# A nanobody against a Sulfobacillus thioredoxin-like protein

The starting design is a nanobody whose three binding loops rest on a largely helical face of a thioredoxin-like fold domain-containing protein from Sulfobacillus. All structures and outcomes here come from prediction, not measurement.

Target: MAFLSDRDRQTLAEMFRDLKFPVHLELFINPDQEWSQHAQGILSEVVGLMPDLLHLETYHLEKNRLLAALYGVTAVPCIILRDKNEDDSGIRIIGIPAGYEFAVLVEDILDVSTGRNRLREKSLHYIRNLERDITMQVFVTPT

Starting design: QVQLVESGGGLVQPGRSLRLSCAASGYLRRLYETAWYRQAPGKQRELVASISYRGSTDYADSVKGRFTISRDNGKNTVYLQMNSLKPEDTAVYYCNVPLLGYWGQGTQVTVSS

Modelled complex:
């Protein structure tokens, strides 16, 4: 039941040697939703490649409505990235970061860890993993 | 969202050279492991060359010494320099980023007298 192949793990490990500062991933889920479980599985494997710098916290949306409101979370699964100071990066990844949207997760982790001055645009990403159940939306915003 | 765009294909005579480019657009701000594949009519797609995130290269035996994969870190672009082209190199060439499952649409290379 591994979500990352051995090749994917090796490639990510090479890229994650560029991590500099801690990144805190906050995942909001509905625990009864298969897509939430899937997103949690992918994130657990990704953070496990560099546990000293990548930290995952998982929140049930219904039990954490105040925190979700603070982050503007209205759909799940939703990933929030916080930097070394635990400040909100402004990044939201909604859906399962798989397939071609996996780049969104990887790029954002590395950017937050190394500093936002390299980013011209931050965006809310709706991730299409199963076309029939997700509306794809891509937003591009300045940081 | 993210597109890989191959360019540089064309019709050339045997023994000549071409340079293919693979450029990424969209959210990719980093040079991922990238591979070139080719597919000739009626054949299965085959790996031609790859370059890792750290710059290590690998080649199919049929192209070693003739083809060179490289990257331009400043342009987020991967190149395939193809020297001493043979008719057997005729194919559609695709770039691919394995980690992300991205494929380009391909560029035709035809080596004919």
């Amino acid at each position: 039941m591994a979500f990352l192949s051995d090749r994917d793990r090796q490639t990510l490990a090479e890229m994650f040697r560029d991590l500099k500062f801690p990144v805190h991933l906050e995942l909001f889920i509905n625990p009864d939703q298969e897509w939430s479980q899937h997103a949690q599985g992918i994130l657990s494997e990704v953070v496990g490649l560099m546990p000293d710098l990548l930290h995952l916290e998982t929140y049930h949306l219904e039990k954490n409505r105040l925190l979700a409101a603070l982050y503007g979370v209205t759909a799940v699964p939703c990933i929030i990235l916080r930097d070394k100071n635990e400040d909100d990066s402004g990044i939201r990844i909604i859906g399962i970061p798989a397939g071609y949207e996996f780049a969104v997760l990887v790029e954002d982790i590395l950017d937050v860890s190394t500093g936002r001055n390299r980013l011209r645009e931050k965006s809310l990403h709706y991730i299409r993993n199963l076309e029939r159940d997700i509306t794809m939306q891509v937003f591009v915003t300045p940081t | 969202q993210v597109q890989l765009v191959e360019s540089g294909g064309g019709l050339v005579q045997p023994g000549r050279s071409l340079r293919l480019s693979c450029a990424a657009s969209g959210y990719l701000r980093r040079l991922y492991e990238t591979a070139w594949y080719r597919q000739a009519p009626g054949k299965q797609r085959e790996l031609v060359a790859s370059i890792s995130y750290r710059g290590s290269t690998d080649y199919a035996d049929s192209v070693k010494g003739r083809f060179t994969i490289s990257r331009d870190n400043g342009k987020n672009t991967v190149y395939l320099q193809m020297n001493s082209l043979k008719p057997e190199d005729t194919a559609v060439y695709y770039c691919n980023v394995p980690l992300l499952g991205y494929w380009g649409q391909g560029t035709q290379v035809t080596v004919s007298s």

Numbering is sequential along each chain, not by an antibody scheme. In CDR1, binder Arg29, Arg30 and Tyr32 converge on target Glu107. In CDR2, binder Tyr53 and Arg54 meet target Glu14 and Asp18. In CDR3, binder Leu99 and Leu100 lie against target Phe102. Each candidate is made from the working design, the best so far, and compared with it.

## 1. Y53W

Binder Tyr53 lies against target Glu14, Met15 and Asp18, hydrogen bonding to the last. The tryptophan candidate comes out far behind in the prediction. It has no reliable placement, so contacts cannot explain the loss, and the swap is dropped.

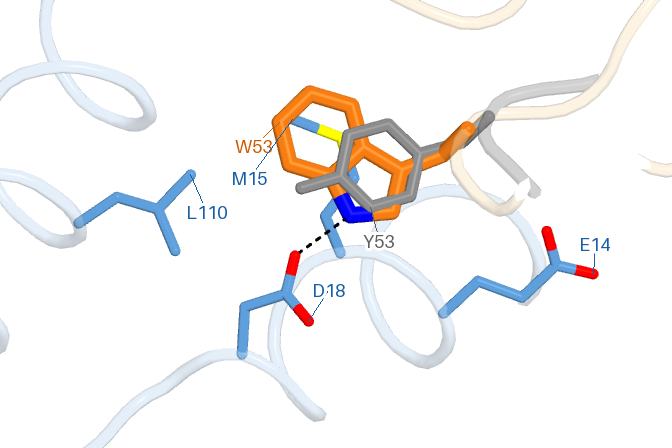
Y53W beside target Glu14, Met15 and Asp18, with the old side chain gray, the new one orange and target residues blue. Throughout, dashed lines are the polar contacts of just the one model drawn; a bond that most other predictions lack is treated as absent in the text.

## 2. Y27P

Binder Tyr27 touches target Val104 and His125. Proline is expected to reduce affinity sharply, and tyrosine stays. The binding position becomes uncertain, perhaps because proline removes the aromatic surface and constrains the CDR1 backbone.

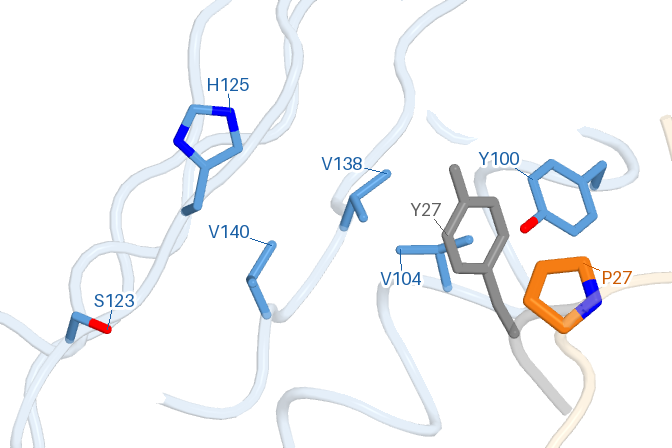
Y27P near target Val104 and His125.

## 3. Y32K and Y53A

Binder Tyr32 contacts target Met15 and Val106 and hydrogen bonds to Glu107, while binder Tyr53 bonds to target Asp18. The prediction puts this pair far behind, and it is discarded. No dependable complex emerges. Removing both rings around target Met15 may cost too much packing.

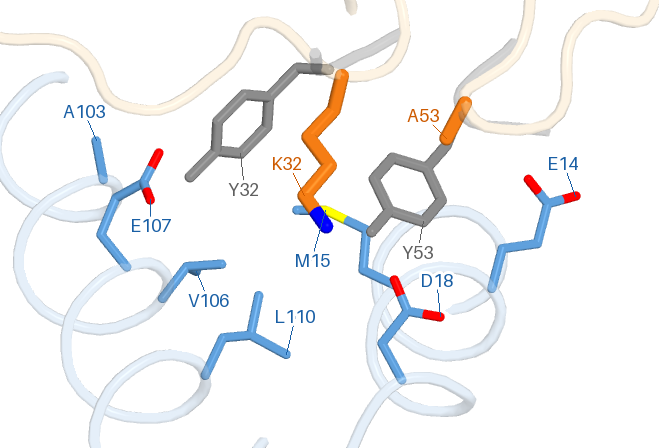
Y32K and Y53A overlaid on the working design's pose, near target Met15, Asp18 and Glu107.

## 4. S52F

Binder Ser52 only grazes target Glu14. A large drop in affinity is expected with phenylalanine, so serine remains. The nanobody cannot be placed with confidence, possibly because the bulky ring disturbs CDR2.

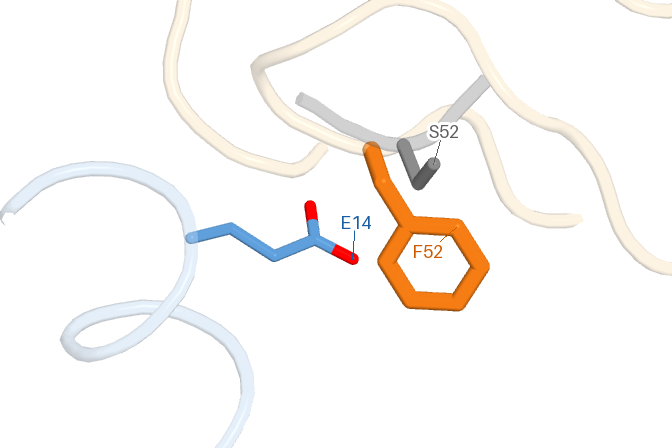
S52F beside target Glu14.

## 5. R30L and E33D

Binder Arg30 forms salt bridges with target Glu107 and Asp111. Binder Glu33 pairs with target Arg7 and hydrogen bonds to Thr11. This candidate falls far behind in the prediction and is set aside. Its contacts are unresolved, but leucine lacks the charge and aspartate has a shorter reach, so either swap could contribute.

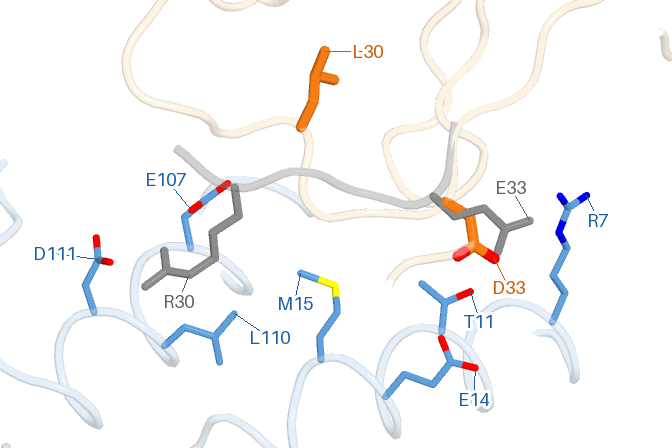
R30L and E33D overlaid on the working design's pose, near target Arg7, Thr11, Glu107 and Asp111.

## 6. R30L and Y53F

Binder Arg30 pairs with target Glu107 and Asp111, and binder Tyr53 hydrogen bonds to target Asp18. Together the swaps are expected to reduce affinity greatly, and neither is kept. No clear binding mode results. Both remove polar groups facing target acids, a plausible cost.

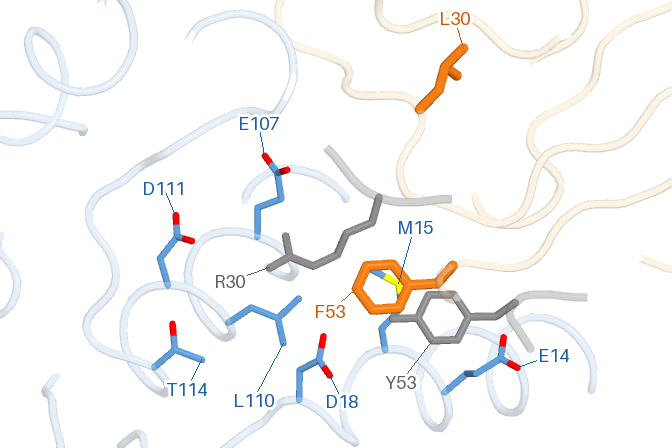
R30L and Y53F near target Asp18, Glu107 and Asp111.

## 7. Y27H and P98L

Binder Tyr27 rests on target Val104 and His125, and binder Pro98 on target Arg7. The working design stays far ahead in the prediction. The candidate's placement is unreliable. A smaller ring in CDR1 or a more flexible CDR3 might be responsible.

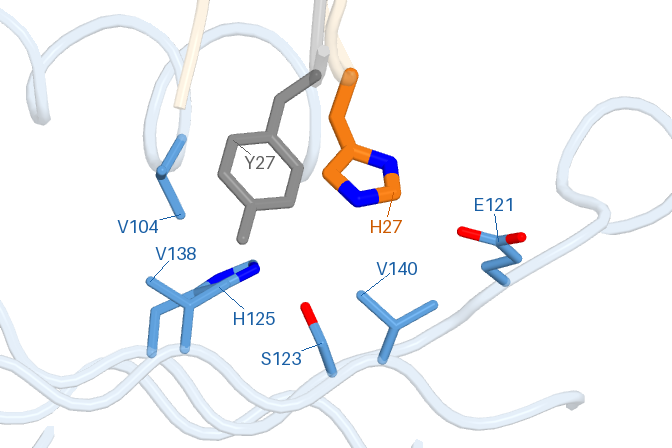
Y27H overlaid on the working design's pose, near target Val104 and His125.

## 8. R30K and Y32H

Binder Arg30 and Tyr32 both engage target Glu107, and touch target Leu110 and Met15 respectively. Predicted affinity falls steeply, so both original residues stay. There is no trustworthy structure to inspect, though the shorter replacements may fail to reach the same partners.

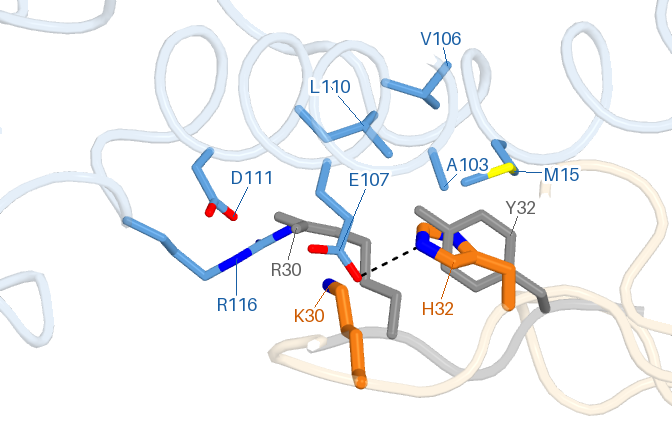
R30K and Y32H near target Met15, Glu107 and Asp111.

## 9. R29K

Binder Arg29 hydrogen bonds through its backbone to target Glu107. Lysine comes out far behind in the prediction and is not adopted. Its docking is uncertain. Since lysine preserves both backbone and charge, the original contact does not explain the result.

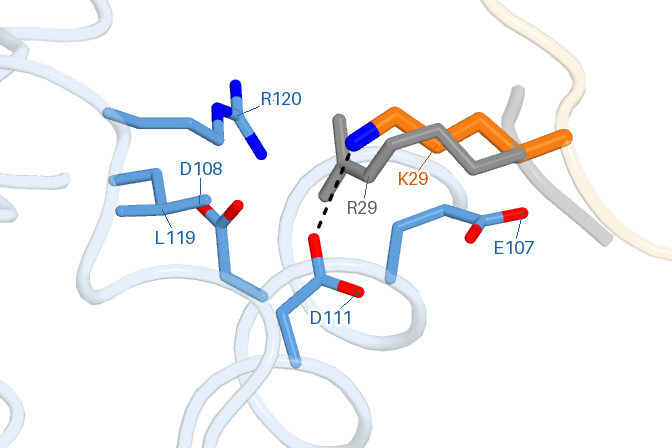
R29K near target Glu107, Asp108 and Asp111.

## 10. Y53R and Y102R

Binder Tyr53 covers target Glu14, Met15 and Asp18. Binder Tyr102 leans on target Tyr100 and hydrogen bonds to its backbone. The two arginines are expected to reduce affinity substantially, leaving the starting sequence as the working design. No convincing complex is found. Flexible, charged chains may be poor substitutes for ring packing at either site.

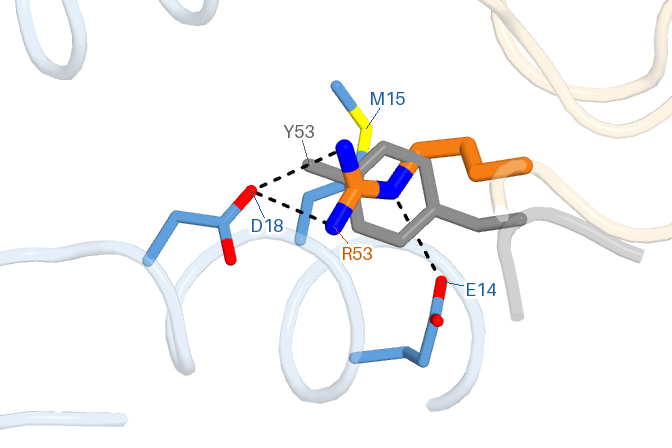
Y53R beside target Glu14, Met15 and Asp18.

## 11. G101R

Binder Gly101 has no lasting contact with the target. Arginine comes out ahead in the prediction and enters the working design.

The new side chain forms a salt bridge with target Asp8, and binder Arg29 gains one with target Glu107. The likely benefit is that CDR3 adds a complementary charge without giving up an existing side chain.

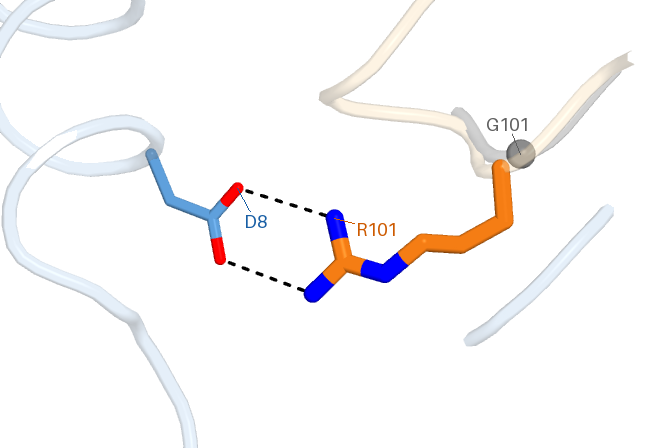
G101R beside target Asp8.

## 12. R30H and L100F

Binder Arg30 now touches target Leu110 and pairs with Asp111, but sits near the like charge of target Arg116. Binder Leu100 contacts target Phe102 and Ala103. These swaps are expected to enhance affinity, and both are carried forward.

Binder His30 lies against target Glu107 and Leu110, hydrogen bonding to Asp111 and, through its own backbone, to Glu107. Binder Phe100 keeps the leucine's partners and also reaches target Val106. Elsewhere, binder Arg54 gains a salt bridge with target Glu14, while binder Leu99 loses touch with target Thr11. Fuller hydrophobic packing or reduced repulsion could account for the gain, and the two cannot be separated here.

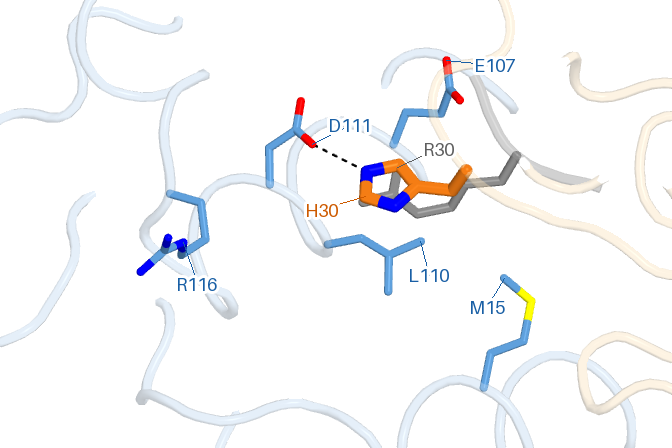
R30H among target Glu107, Leu110, Asp111 and Arg116.

## 13. L99V

Binder Leu99 nestles among target Asp8, Leu12 and Phe102. With valine, the candidate lands far behind in the prediction, so leucine is retained.

Valine touches target Asp8, Thr11 and Leu12 but misses Phe102. Binder Arg54 picks up contact with target Arg17, yet CDR1 loosens: binder Arg29 loses a salt bridge with target Asp108, and binder His30 its hydrogen bonds to target Glu107 and Asp111. Leucine's extra length probably helps seat the whole nanobody across the two helices.

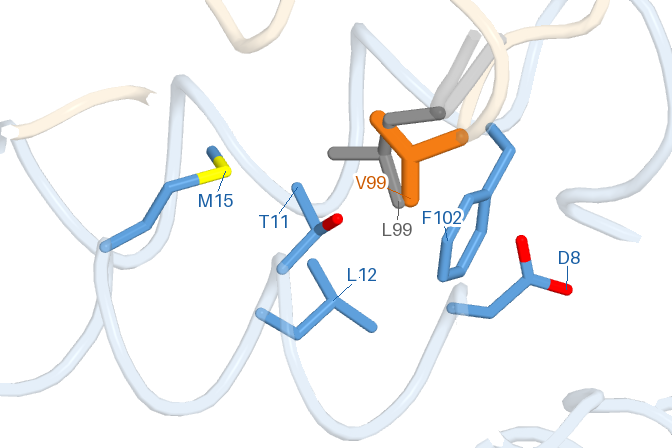
L99V among target Asp8, Thr11, Leu12 and Phe102.

## 14. H30R and Y53W

Binder His30 hydrogen bonds to target Glu107 and Asp111, while binder Tyr53 touches target Met15 and bonds to Asp18. The prediction places this candidate ahead, making it the working design.

The restored Arg30 forms salt bridges with target Glu107 and Asp111, though it again approaches Arg116. Binder Trp53 covers target Glu14 and Met15 and keeps the bond to Asp18, as its ring NH allows. Binder Tyr32 gains contact with target Val106, and binder Leu99 with target Thr11 and Met15, while binder Arg54 loses its salt bridge with target Glu14.

This sequence differs from candidate 1 only by binder Phe100 and Arg101. Tryptophan's value therefore seems to depend on context, perhaps on firmer anchoring by CDR3.

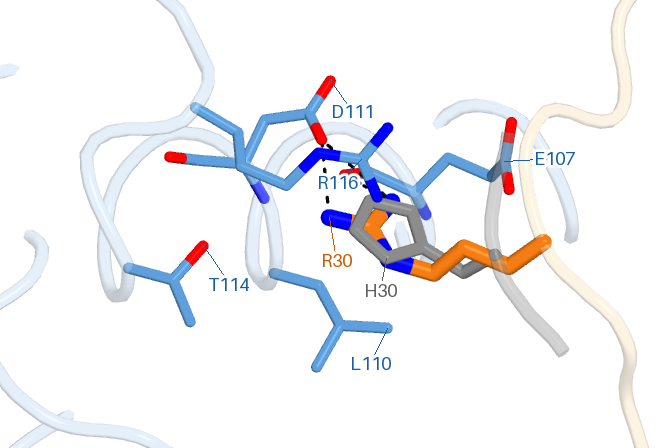
H30R among target Glu107, Leu110, Asp111 and Arg116.

## 15. R30H and D58N

Binder Arg30 pairs with target Glu107 and Asp111, whereas binder Asp58 has no consistent target partner. The candidate comes out about level in the prediction, and the working design stands.

Histidine trades the salt bridges for hydrogen bonds, binder Asn58 finds no steady contact, and binder Tyr32 exchanges target Val106 for Leu110. Arginine and histidine appear comparable here. That hints that Trp53 drove the previous gain, although the accompanying D58N prevents a clean test.

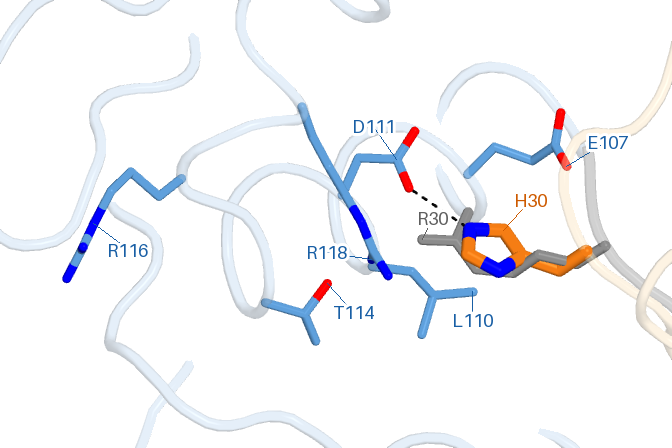
R30H near target Glu107, Leu110, Asp111 and Arg116.

## What the target wants from a binder

Candidate 14 is the best overall, far ahead of the start in the prediction and with a confidently modelled interface. It carries Y53W, L100F and G101R.

Final design: QVQLVESGGGLVQPGRSLRLSCAASGYLRRLYETAWYRQAPGKQRELVASISWRGSTDYADSVKGRFTISRDNGKNTVYLQMNSLKPEDTAVYYCNVPLFRYWGQGTQVTVSS

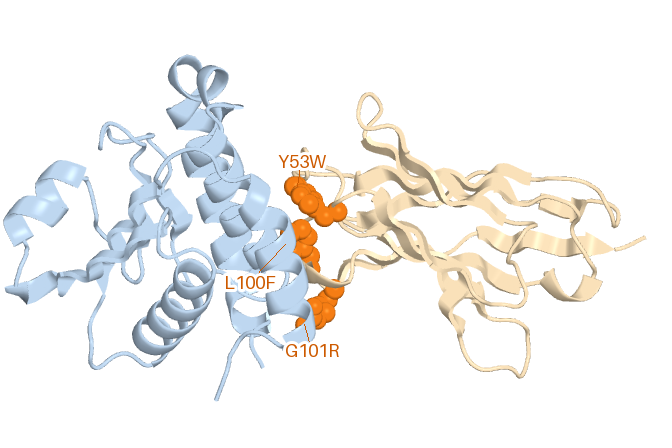
The whole final complex, with the target pale blue, the binder pale orange and side chains that differ from the start as orange spheres.

The predictions favor a hydrophobic center: binder Leu99 reaching target Leu12, Met15 and Phe102, and binder Phe100 covering target Phe102, Ala103 and Val106. Aromatic rings at binder positions 27, 32, 53 and 102 extend this packing, with tryptophan at 53 favored only alongside the revised CDR3.

Around that center, they favor positive charges and hydrogen bond donors facing the target's acids. Binder Arg101 meets target Asp8, binder Arg54 meets target Asp18, and binder Arg29 meets target Glu107, Asp108 and Asp111. Binder position 30 accepts arginine or histidine.

The predictions disfavor shortening binder Leu99 to valine, or placing proline at 27, lysine at 29 or phenylalanine at 52. Leucine at 30 and replacement of binder Tyr32 or Tyr102 also look risky, though that evidence comes only from paired swaps in the starting design.